Shaping a minibinder against a DUF4251 domain-containing protein

A tyrosine on an accessible strand marks this site on a DUF4251 domain-containing protein from an unclassified Mucilaginibacter. It offers a binder both a backbone to pair with and an aromatic ring to lean against. All structures and outcomes here are computed rather than measured, so a ranking reflects only how favorably a model predicts binding at the interface.

The target sequence: MDVKQLFTALTLLLVSNIGWAQKNESDQIYCTALQQYTLSIDTFYSKYSNNKGAKVKEIFLQKPEFVDSIPSIVNGYTIILITSANQRKLYKDHRNRLTHTIMFPLTNKGSELFITITPYRGELKRNNYTLGVSDGTTIYFKFDCEKQTYVVDKVKNWGI

The starting minibinder, 64 residues long: MVTVVENLQQILKKKDVEGIEFERESDSVARAIIRFKDGEYNYTVKFILSPDEFEEAKEKLKSS

In silico complex, binder last:
């Protein structure tokens, strides 16, 4: 192995590690968004429901293609990923109705940086899915220069 | 601030939309109905819009 081949191999290893670290940071912002979303759900139900604390905590989340990994449990909520392979069965197992949650990609619009998470009222009829918009949660981020990462700036609940 | 119209635009950017319908139900309520396919499934997404959101959605989608 000559010196040029060794140097090239070392350079590729370094670049691969850097890309891997950047990808993990991207996944962290989506995990943070989900955490904020579950806190908003808890706050809403504790304020407006007598029995919500005893119910099963499940979120049916459409698997986001832009995130490599999603935690299976977030703030005590079990995250059940909806994929093309299991979606029909998940609906059928829930009387053809499901709270079909979608997390949208990190978006920069104007001076605002945010992630939106929307719980759609889903219904299956034959091969047709109908998703009704009821409300949503938008998590705003700002860059923290001291931490060298994005942190939550504010959380806005919209809709009904 | 993210609105119902922004959420509608996020869906439109993600999928190949087959159709968009705008319906005015009353002086105070409107709907946007978006249809698309994802794999072997047909999707219909229904939005309830205020008159201001309805006009904003129509204007923003006019340029696409």
């Amino acid at each position: 192995m000559d010196v040029k081949q060794l140097f090239t191999a070392l350079t590729l290893l370094l670049v691969s590690n850097i890309g891997w670290a950047q990808k993990n940071e991207s996944d962290q912002i989506y995990c943070t968004a989900l955490q904020q979303y579950t806190l908003s759900i808890d706050t809403f139900y504790s304020k407006y429901s007598n029995n919500k604390g005893a119910k099963v905590k499940e979120i049916f989340l459409q698997k986001p293609e832009f995130v490599d990994s999603i935690p299976s449990i977030v703030n005590g909520y079990t995250i059940i990923l909806i994929t093309s392979a299991n979606q029909r069965k998940l609906y059928k197992d829930h009387r053809n109705r499901l709270t079909h949650t979608i997390m949208f990609p990190l978006t920069n619009k104007g001076s605002e940086l945010f992630i939106t998470i929307t719980p759609y009222r889903g219904e299956l009829k034959r091969n047709n899915y109908t998703l009704g918009v009821s409300d949503g949660t938008t998590i705003y981020f700002k860059f923290d220069c001291e931490k060298q990462t994005y942190v939550v700036d504010k959380v806005k609940n919209w809709g009904i | 601030m993210v609105t119902v119209v922004e959420n509608l635009q996020q869906i439109l950017k993600k999928k190949d939309v087959e159709g968009i319908e705008f319906e005015r139900e009353s002086d105070s309520v409107a709907r946007a109905i978006i249809r698309f396919k994802d794999g072997e499934y047909n999707y219909t997404v229904k939005f309830i819009l205020s008159p201001d959101e309805f006009e904003e959605a129509k204007e923003k989608l006019k340029s696409s």

That tyrosine is target Tyr129. The binder's third strand runs beside it, making backbone hydrogen bonds to target Asn127, Tyr129, Leu131 and Val133. The binder's first helix lies across target Phe104, Phe114 and Trp158, and its N-terminal loop reaches target Glu112, Tyr140 and Lys156. Each candidate makes one or more replacements in the incumbent, the best binder so far, and is compared with it.

The first candidate, p.Val2Arg, ranks about level with the starting design. In the N-terminal loop, valine rests against target Phe114 and Thr138 and makes a backbone hydrogen bond to target Tyr140. Arginine finds no lasting partner, but binder Thr3 picks up target Trp158, which may offset the loss. The incumbent stays.

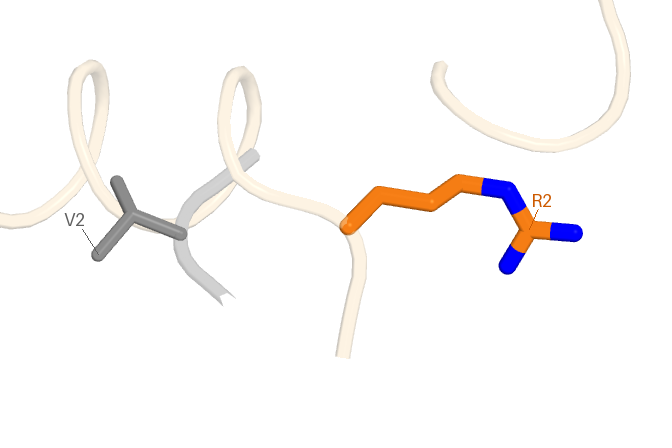
The p.Val2Arg replacement, with the old binder laid onto the new pose, has its old side chain in gray and its new one in orange, while target residues, blue elsewhere, are too distant to draw. The close-ups each come from a single predicted structure, whose polar contacts are dashed; the text goes by what most predictions agree on, which may be fewer bonds.

Combining p.Ile11Val, p.Tyr41Asp and p.Ile48Tyr gives a candidate that ranks higher. In the helix, the smaller Val11 still meets target Phe104. On the third strand, Asp41 keeps the old contact with target Tyr129 and adds a salt bridge to target Arg88. Binder Tyr48 pairs its backbone with target Val133, where isoleucine had no stable contact. Securing both ends of the strand plausibly helps, though no single replacement can be credited. All three enter the new incumbent.

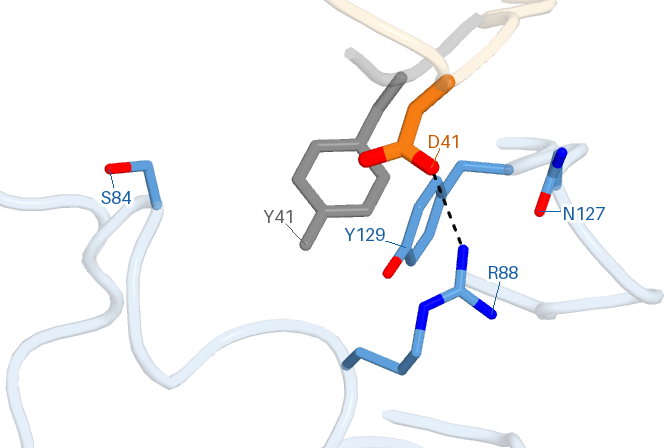
The p.Tyr41Asp replacement is shown with target Ser84, Arg88, Asn127 and Tyr129.

With p.Phe47Pro, the candidate ranks far lower and is discarded. Phenylalanine on the third strand lies against target Val133, which proline only grazes. The binder shifts, its Val2 losing hold of target Thr138 and Tyr140 and its Asn7 losing a hydrogen bond to target Thr118. Proline has a constrained backbone and no amide hydrogen, so it probably distorts the pairing strand.

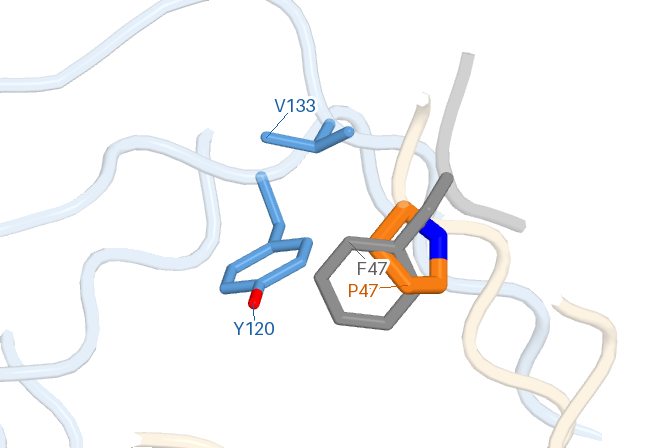
Target Tyr120 and Val133 appear beside p.Phe47Pro.

The replacement p.Val45Ile leaves the ranking essentially unchanged. Both of these branched, strand-friendly side chains sit against target Tyr120 and Leu131. Neighboring strand residues gain some packing while binder Gln10 loses a hydrogen bond to target Thr107. The extra carbon seems to fit without adding value, and valine remains.

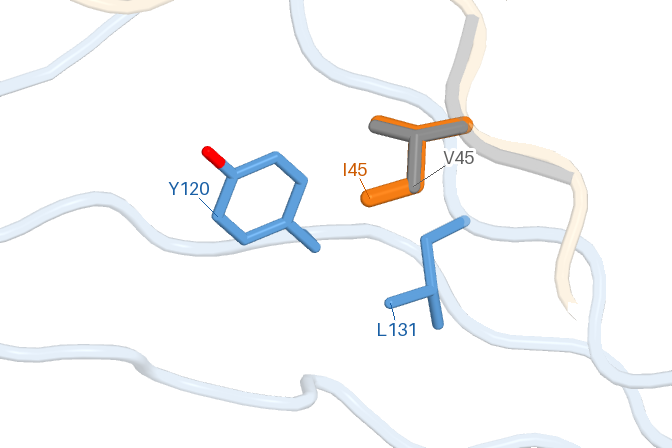
The p.Val45Ile replacement is drawn with target Tyr120 and Leu131.

Back in the N-terminal loop, p.Val2Leu ranks alongside the incumbent and is not kept. Leucine gives up valine's contacts with target Phe114, Thr138 and Tyr140. Meanwhile binder Thr3 reaches target Trp158 and binder Glu6 reaches target Phe114, suggesting that nearby residues can compensate when position 2 lets go.

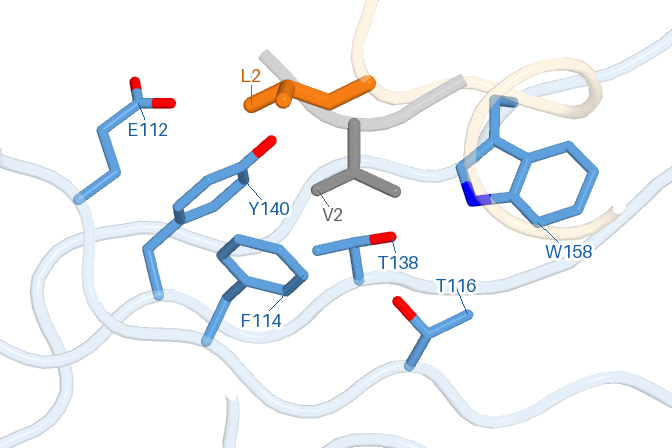
The view of p.Val2Leu includes target Glu112, Phe114, Thr116, Thr138, Tyr140 and Trp158.

Next door, p.Met1Gly makes no real difference to the ranking. Methionine leans on target Lys156 and forms a backbone hydrogen bond to target Glu112, whereas glycine merely brushes target Glu112 and Tyr140. Since the whole side chain can go, it probably contributes little to predicted binding. The incumbent keeps Met1.

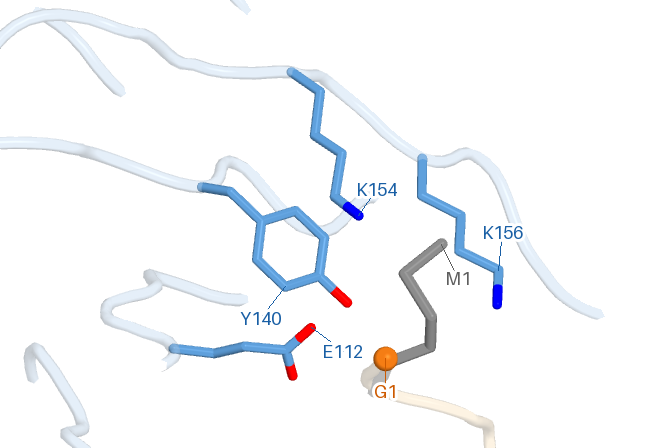
Target Glu112, Tyr140, Lys154 and Lys156 are drawn around p.Met1Gly.

A charge reversal in the loop after the first helix, p.Lys14Asp, ranks about the same. Neither lysine nor aspartate holds a contact with the target, which may be why the charge matters so little. Binder Gln10 again loses its hydrogen bond to target Thr107 at no evident cost. The replacement is left behind.

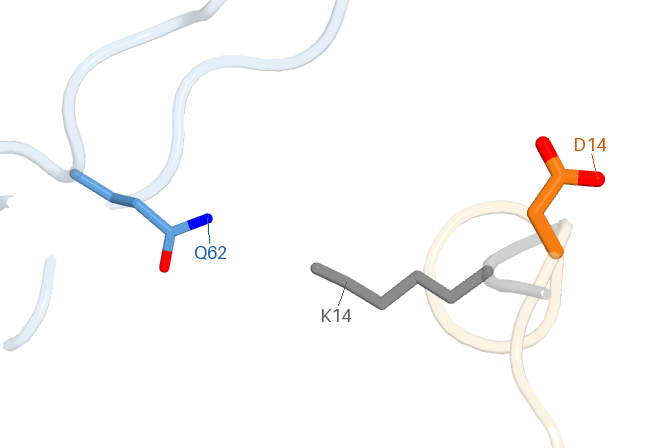
The p.Lys14Asp replacement appears with target Gln62.

The candidate carrying p.Met1Phe, p.Glu6Leu and p.Tyr43Leu ranks lower. Binder Phe1 loses methionine's contacts with target Glu112 and Lys156, and Leu6 in the helix loses the salt bridge to target Lys109. On the strand, Leu43 packs against target Tyr129 and Leu131 but cannot reproduce tyrosine's hydrogen bond to target Gln87. Binder Val2 also loosens. Exchanging matched polar groups for hydrocarbon is a likely cause, although the effects cannot be separated. None of the three is retained.

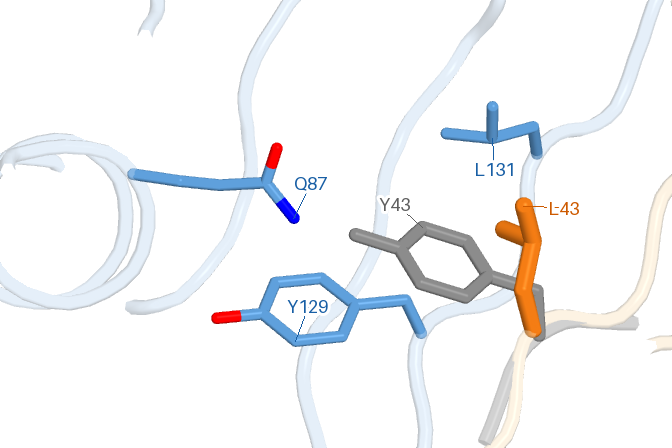
The p.Tyr43Leu replacement is shown among target Gln87, Tyr129 and Leu131.

Together, p.Val2Ser, p.Asn7Glu and p.Gln10Asn rank on a par with the incumbent, which stays. Binder Ser2 sheds valine's contacts. In the helix, Glu7 preserves asparagine's hydrogen bonds to target Thr118 and Tyr120, while the shorter Asn10 loses the bond to target Thr107 and hardly reaches target Phe104. New packing, of binder Thr3 against target Trp158 and binder Tyr48 against target Ser134, may balance the losses.

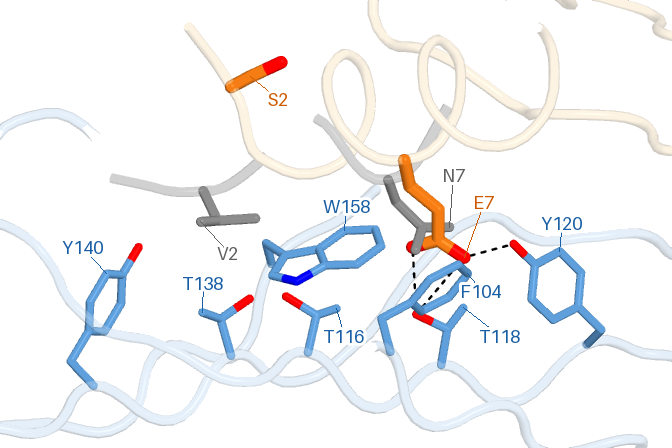
The replacements p.Asn7Glu and p.Val2Ser appear with target residues including Phe104, Thr118, Tyr120, Thr138 and Tyr140.

For p.Met1Trp, the ranking holds steady. The large ring only skims target Glu112, Tyr140 and Lys156, without methionine's packing or backbone hydrogen bond. Glycine and tryptophan thus fare alike, which argues against a snug pocket for the binder's first residue. Methionine stays in place.

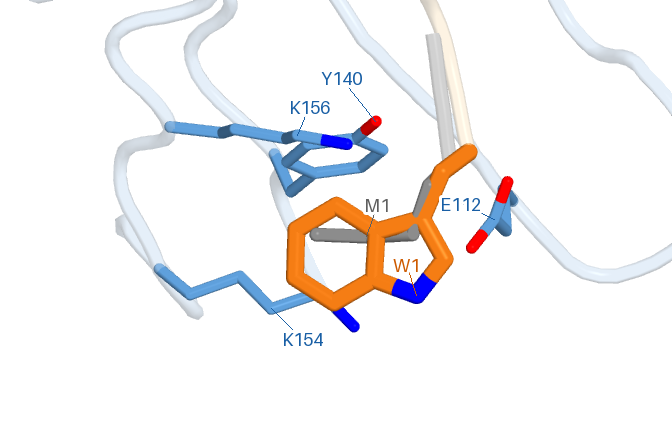
The view of p.Met1Trp includes target Glu112, Tyr140, Lys154 and Lys156.

On the third strand, p.Phe47His ranks higher and becomes the incumbent. Histidine retains phenylalanine's contact with target Val133, and it also packs against target Tyr120 and hydrogen bonds to it. A flat ring with polar nitrogens appears to suit a spot where a hydrophobic side chain adjoins a tyrosine hydroxyl. The gain comes even though binder Met1 and Val2 lose some contacts.

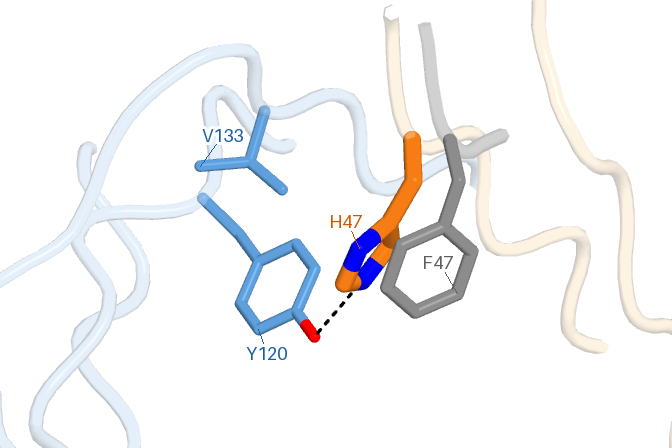
The p.Phe47His replacement is drawn with target Tyr120 and Val133.

The candidate with p.Thr3Asp ranks higher, and this loop replacement is carried forward. Threonine rests on target Thr138, whereas aspartate makes only glancing contact with target Trp158, so its own contacts do not explain the result. The effect may be indirect: binder Met1 regains its backbone hydrogen bond to target Glu112, and binder Val2 returns to target Phe114 and Thr138. A negative charge near target Lys156 might also help.

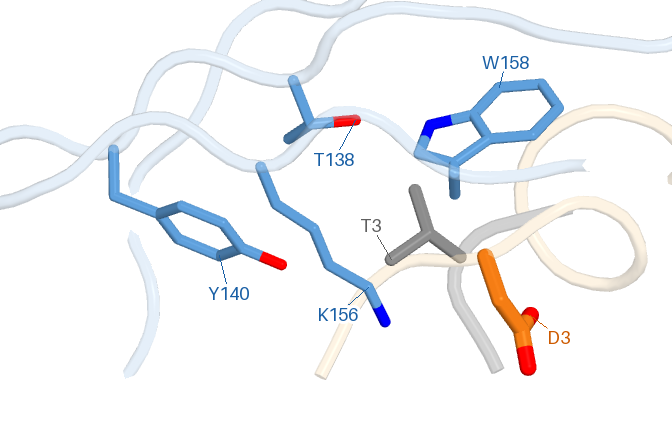
Target Thr138, Tyr140, Lys156 and Trp158 are shown around p.Thr3Asp.

Tried in this newer incumbent, p.Val45Ile ranks neither higher nor lower. Isoleucine once more covers target Tyr120 and Leu131 as valine does. Farther away, binder Asp3 gains a salt bridge to target Lys156 and a hydrogen bond to target Tyr140, while binder Met1 and Val2 give up contacts. The exchange looks roughly even, and Val45 stays.

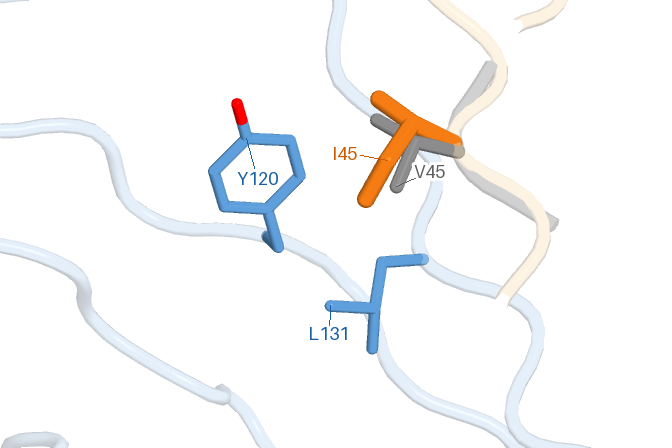
Target Tyr120 and Leu131 appear beside p.Val45Ile.

In the first helix, p.Asn7Asp ranks lower and is dropped. In the incumbent, asparagine simply lies against target Trp158. Aspartate keeps that contact, adds packing against target Phe104 and Thr118, and hydrogen bonds to target Thr118 and Tyr120, so a richer set of contacts need not mean better predicted binding. Partly burying a charge may cost more than the bonds repay. Glutamate was tolerated here, however, in an earlier design and alongside other replacements, so any such penalty would depend on side-chain length or context.

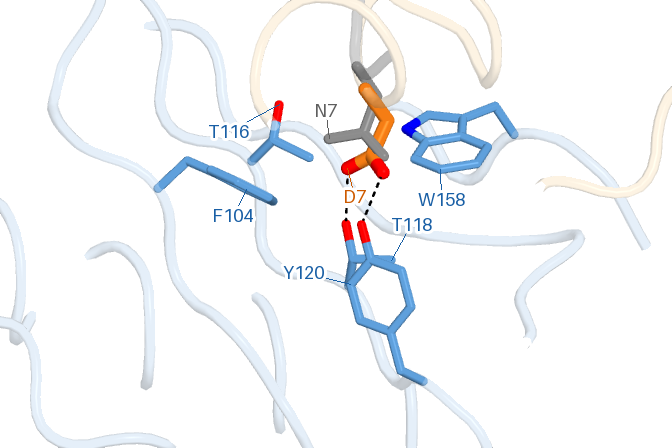
The p.Asn7Asp replacement is shown with target Phe104, Thr116, Thr118, Tyr120 and Trp158.

The loop replacement p.Lys15Tyr ranks about even with the incumbent. Lysine has no stable partner, while tyrosine hydrogen bonds to target Gln62, and binder Lys14 now meets target Ile102. These peripheral contacts may offer little over contact with water. The incumbent is unchanged.

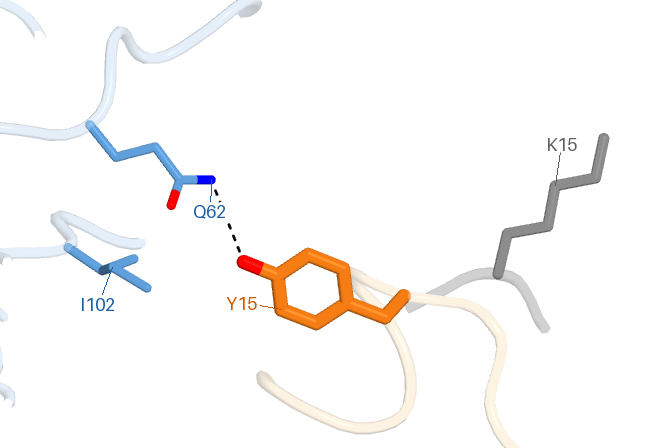
Target Gln62 and Ile102 are drawn with p.Lys15Tyr.

With binder Asp3 now beside it, p.Val2Leu ranks much the same as the incumbent and is not adopted. Leucine loses valine's packing against target Phe114, Thr138 and Tyr140, along with backbone hydrogen bonds to target Tyr140 and Lys156. Binder Met1 lets go too, but Asp3 hydrogen bonds to target Tyr140 and forms a salt bridge with target Lys156. The loop seems to have alternative arrangements of similar worth.

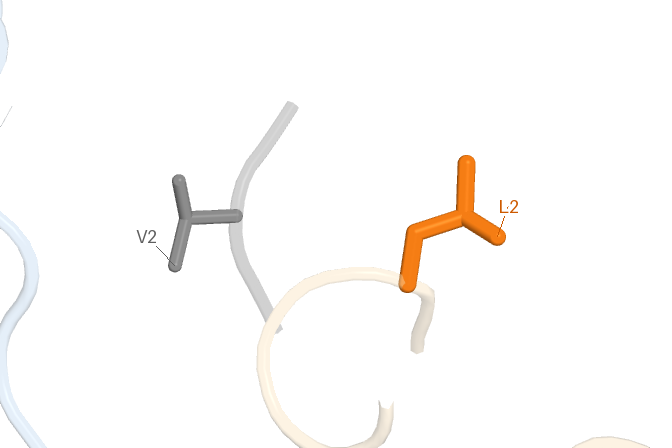
The p.Val2Leu replacement is shown with the old binder laid onto the new pose and no target residue near enough to draw.

The best design overall carries p.Thr3Asp, p.Ile11Val, p.Tyr41Asp, p.Phe47His and p.Ile48Tyr. It ranks far higher than the starting design, and its interface is predicted with confidence.

Its sequence: MVDVVENLQQVLKKKDVEGIEFERESDSVARAIIRFKDGEDNYTVKHYLSPDEFEEAKEKLKSS

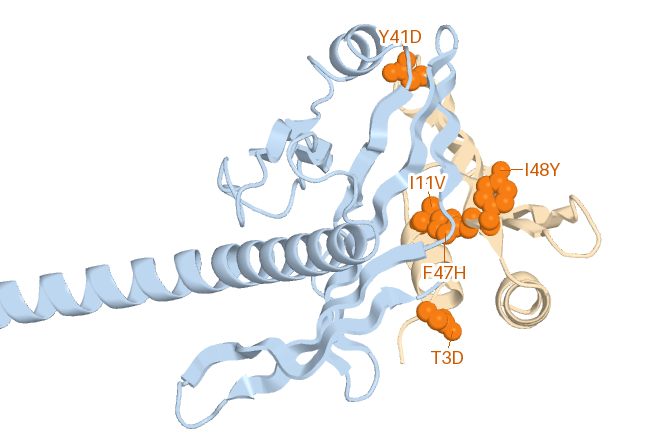
The whole final complex shows the target in pale blue and the binder in pale orange, with side chains that differ from the start as orange spheres.

The predictions favor a binder whose strand, at positions 41 to 48, pairs with the target backbone from Asn127 to Val133. Along it, the favored design has an acid at 41 facing target Arg88, a tyrosine at 43 reaching target Gln87 and Tyr129, and a tyrosine at 48 whose backbone extends the pairing, although these positions were varied only in combinations. Binder position 45 accepts valine or isoleucine against target Tyr120 and Leu131. The clearest preference is at binder position 47, for a ring such as histidine that can both cover target Val133 and hydrogen bond to target Tyr120.

On the binder's helix, the favored design sets Val4 and a neutral Asn7 against target Trp158, Gln10 and Val11 against target Phe104, and Glu6 against the positive charge of target Lys109. In the N-terminal loop, aspartate is preferred to threonine at position 3, while the single replacements tried at binder positions 1, 2, 14 and 15 make little difference. The predictions disfavor proline at 47 in the pairing strand, aspartate at 7, and the combined hydrophobic replacements that remove the polar partners of target Lys109 and Gln87.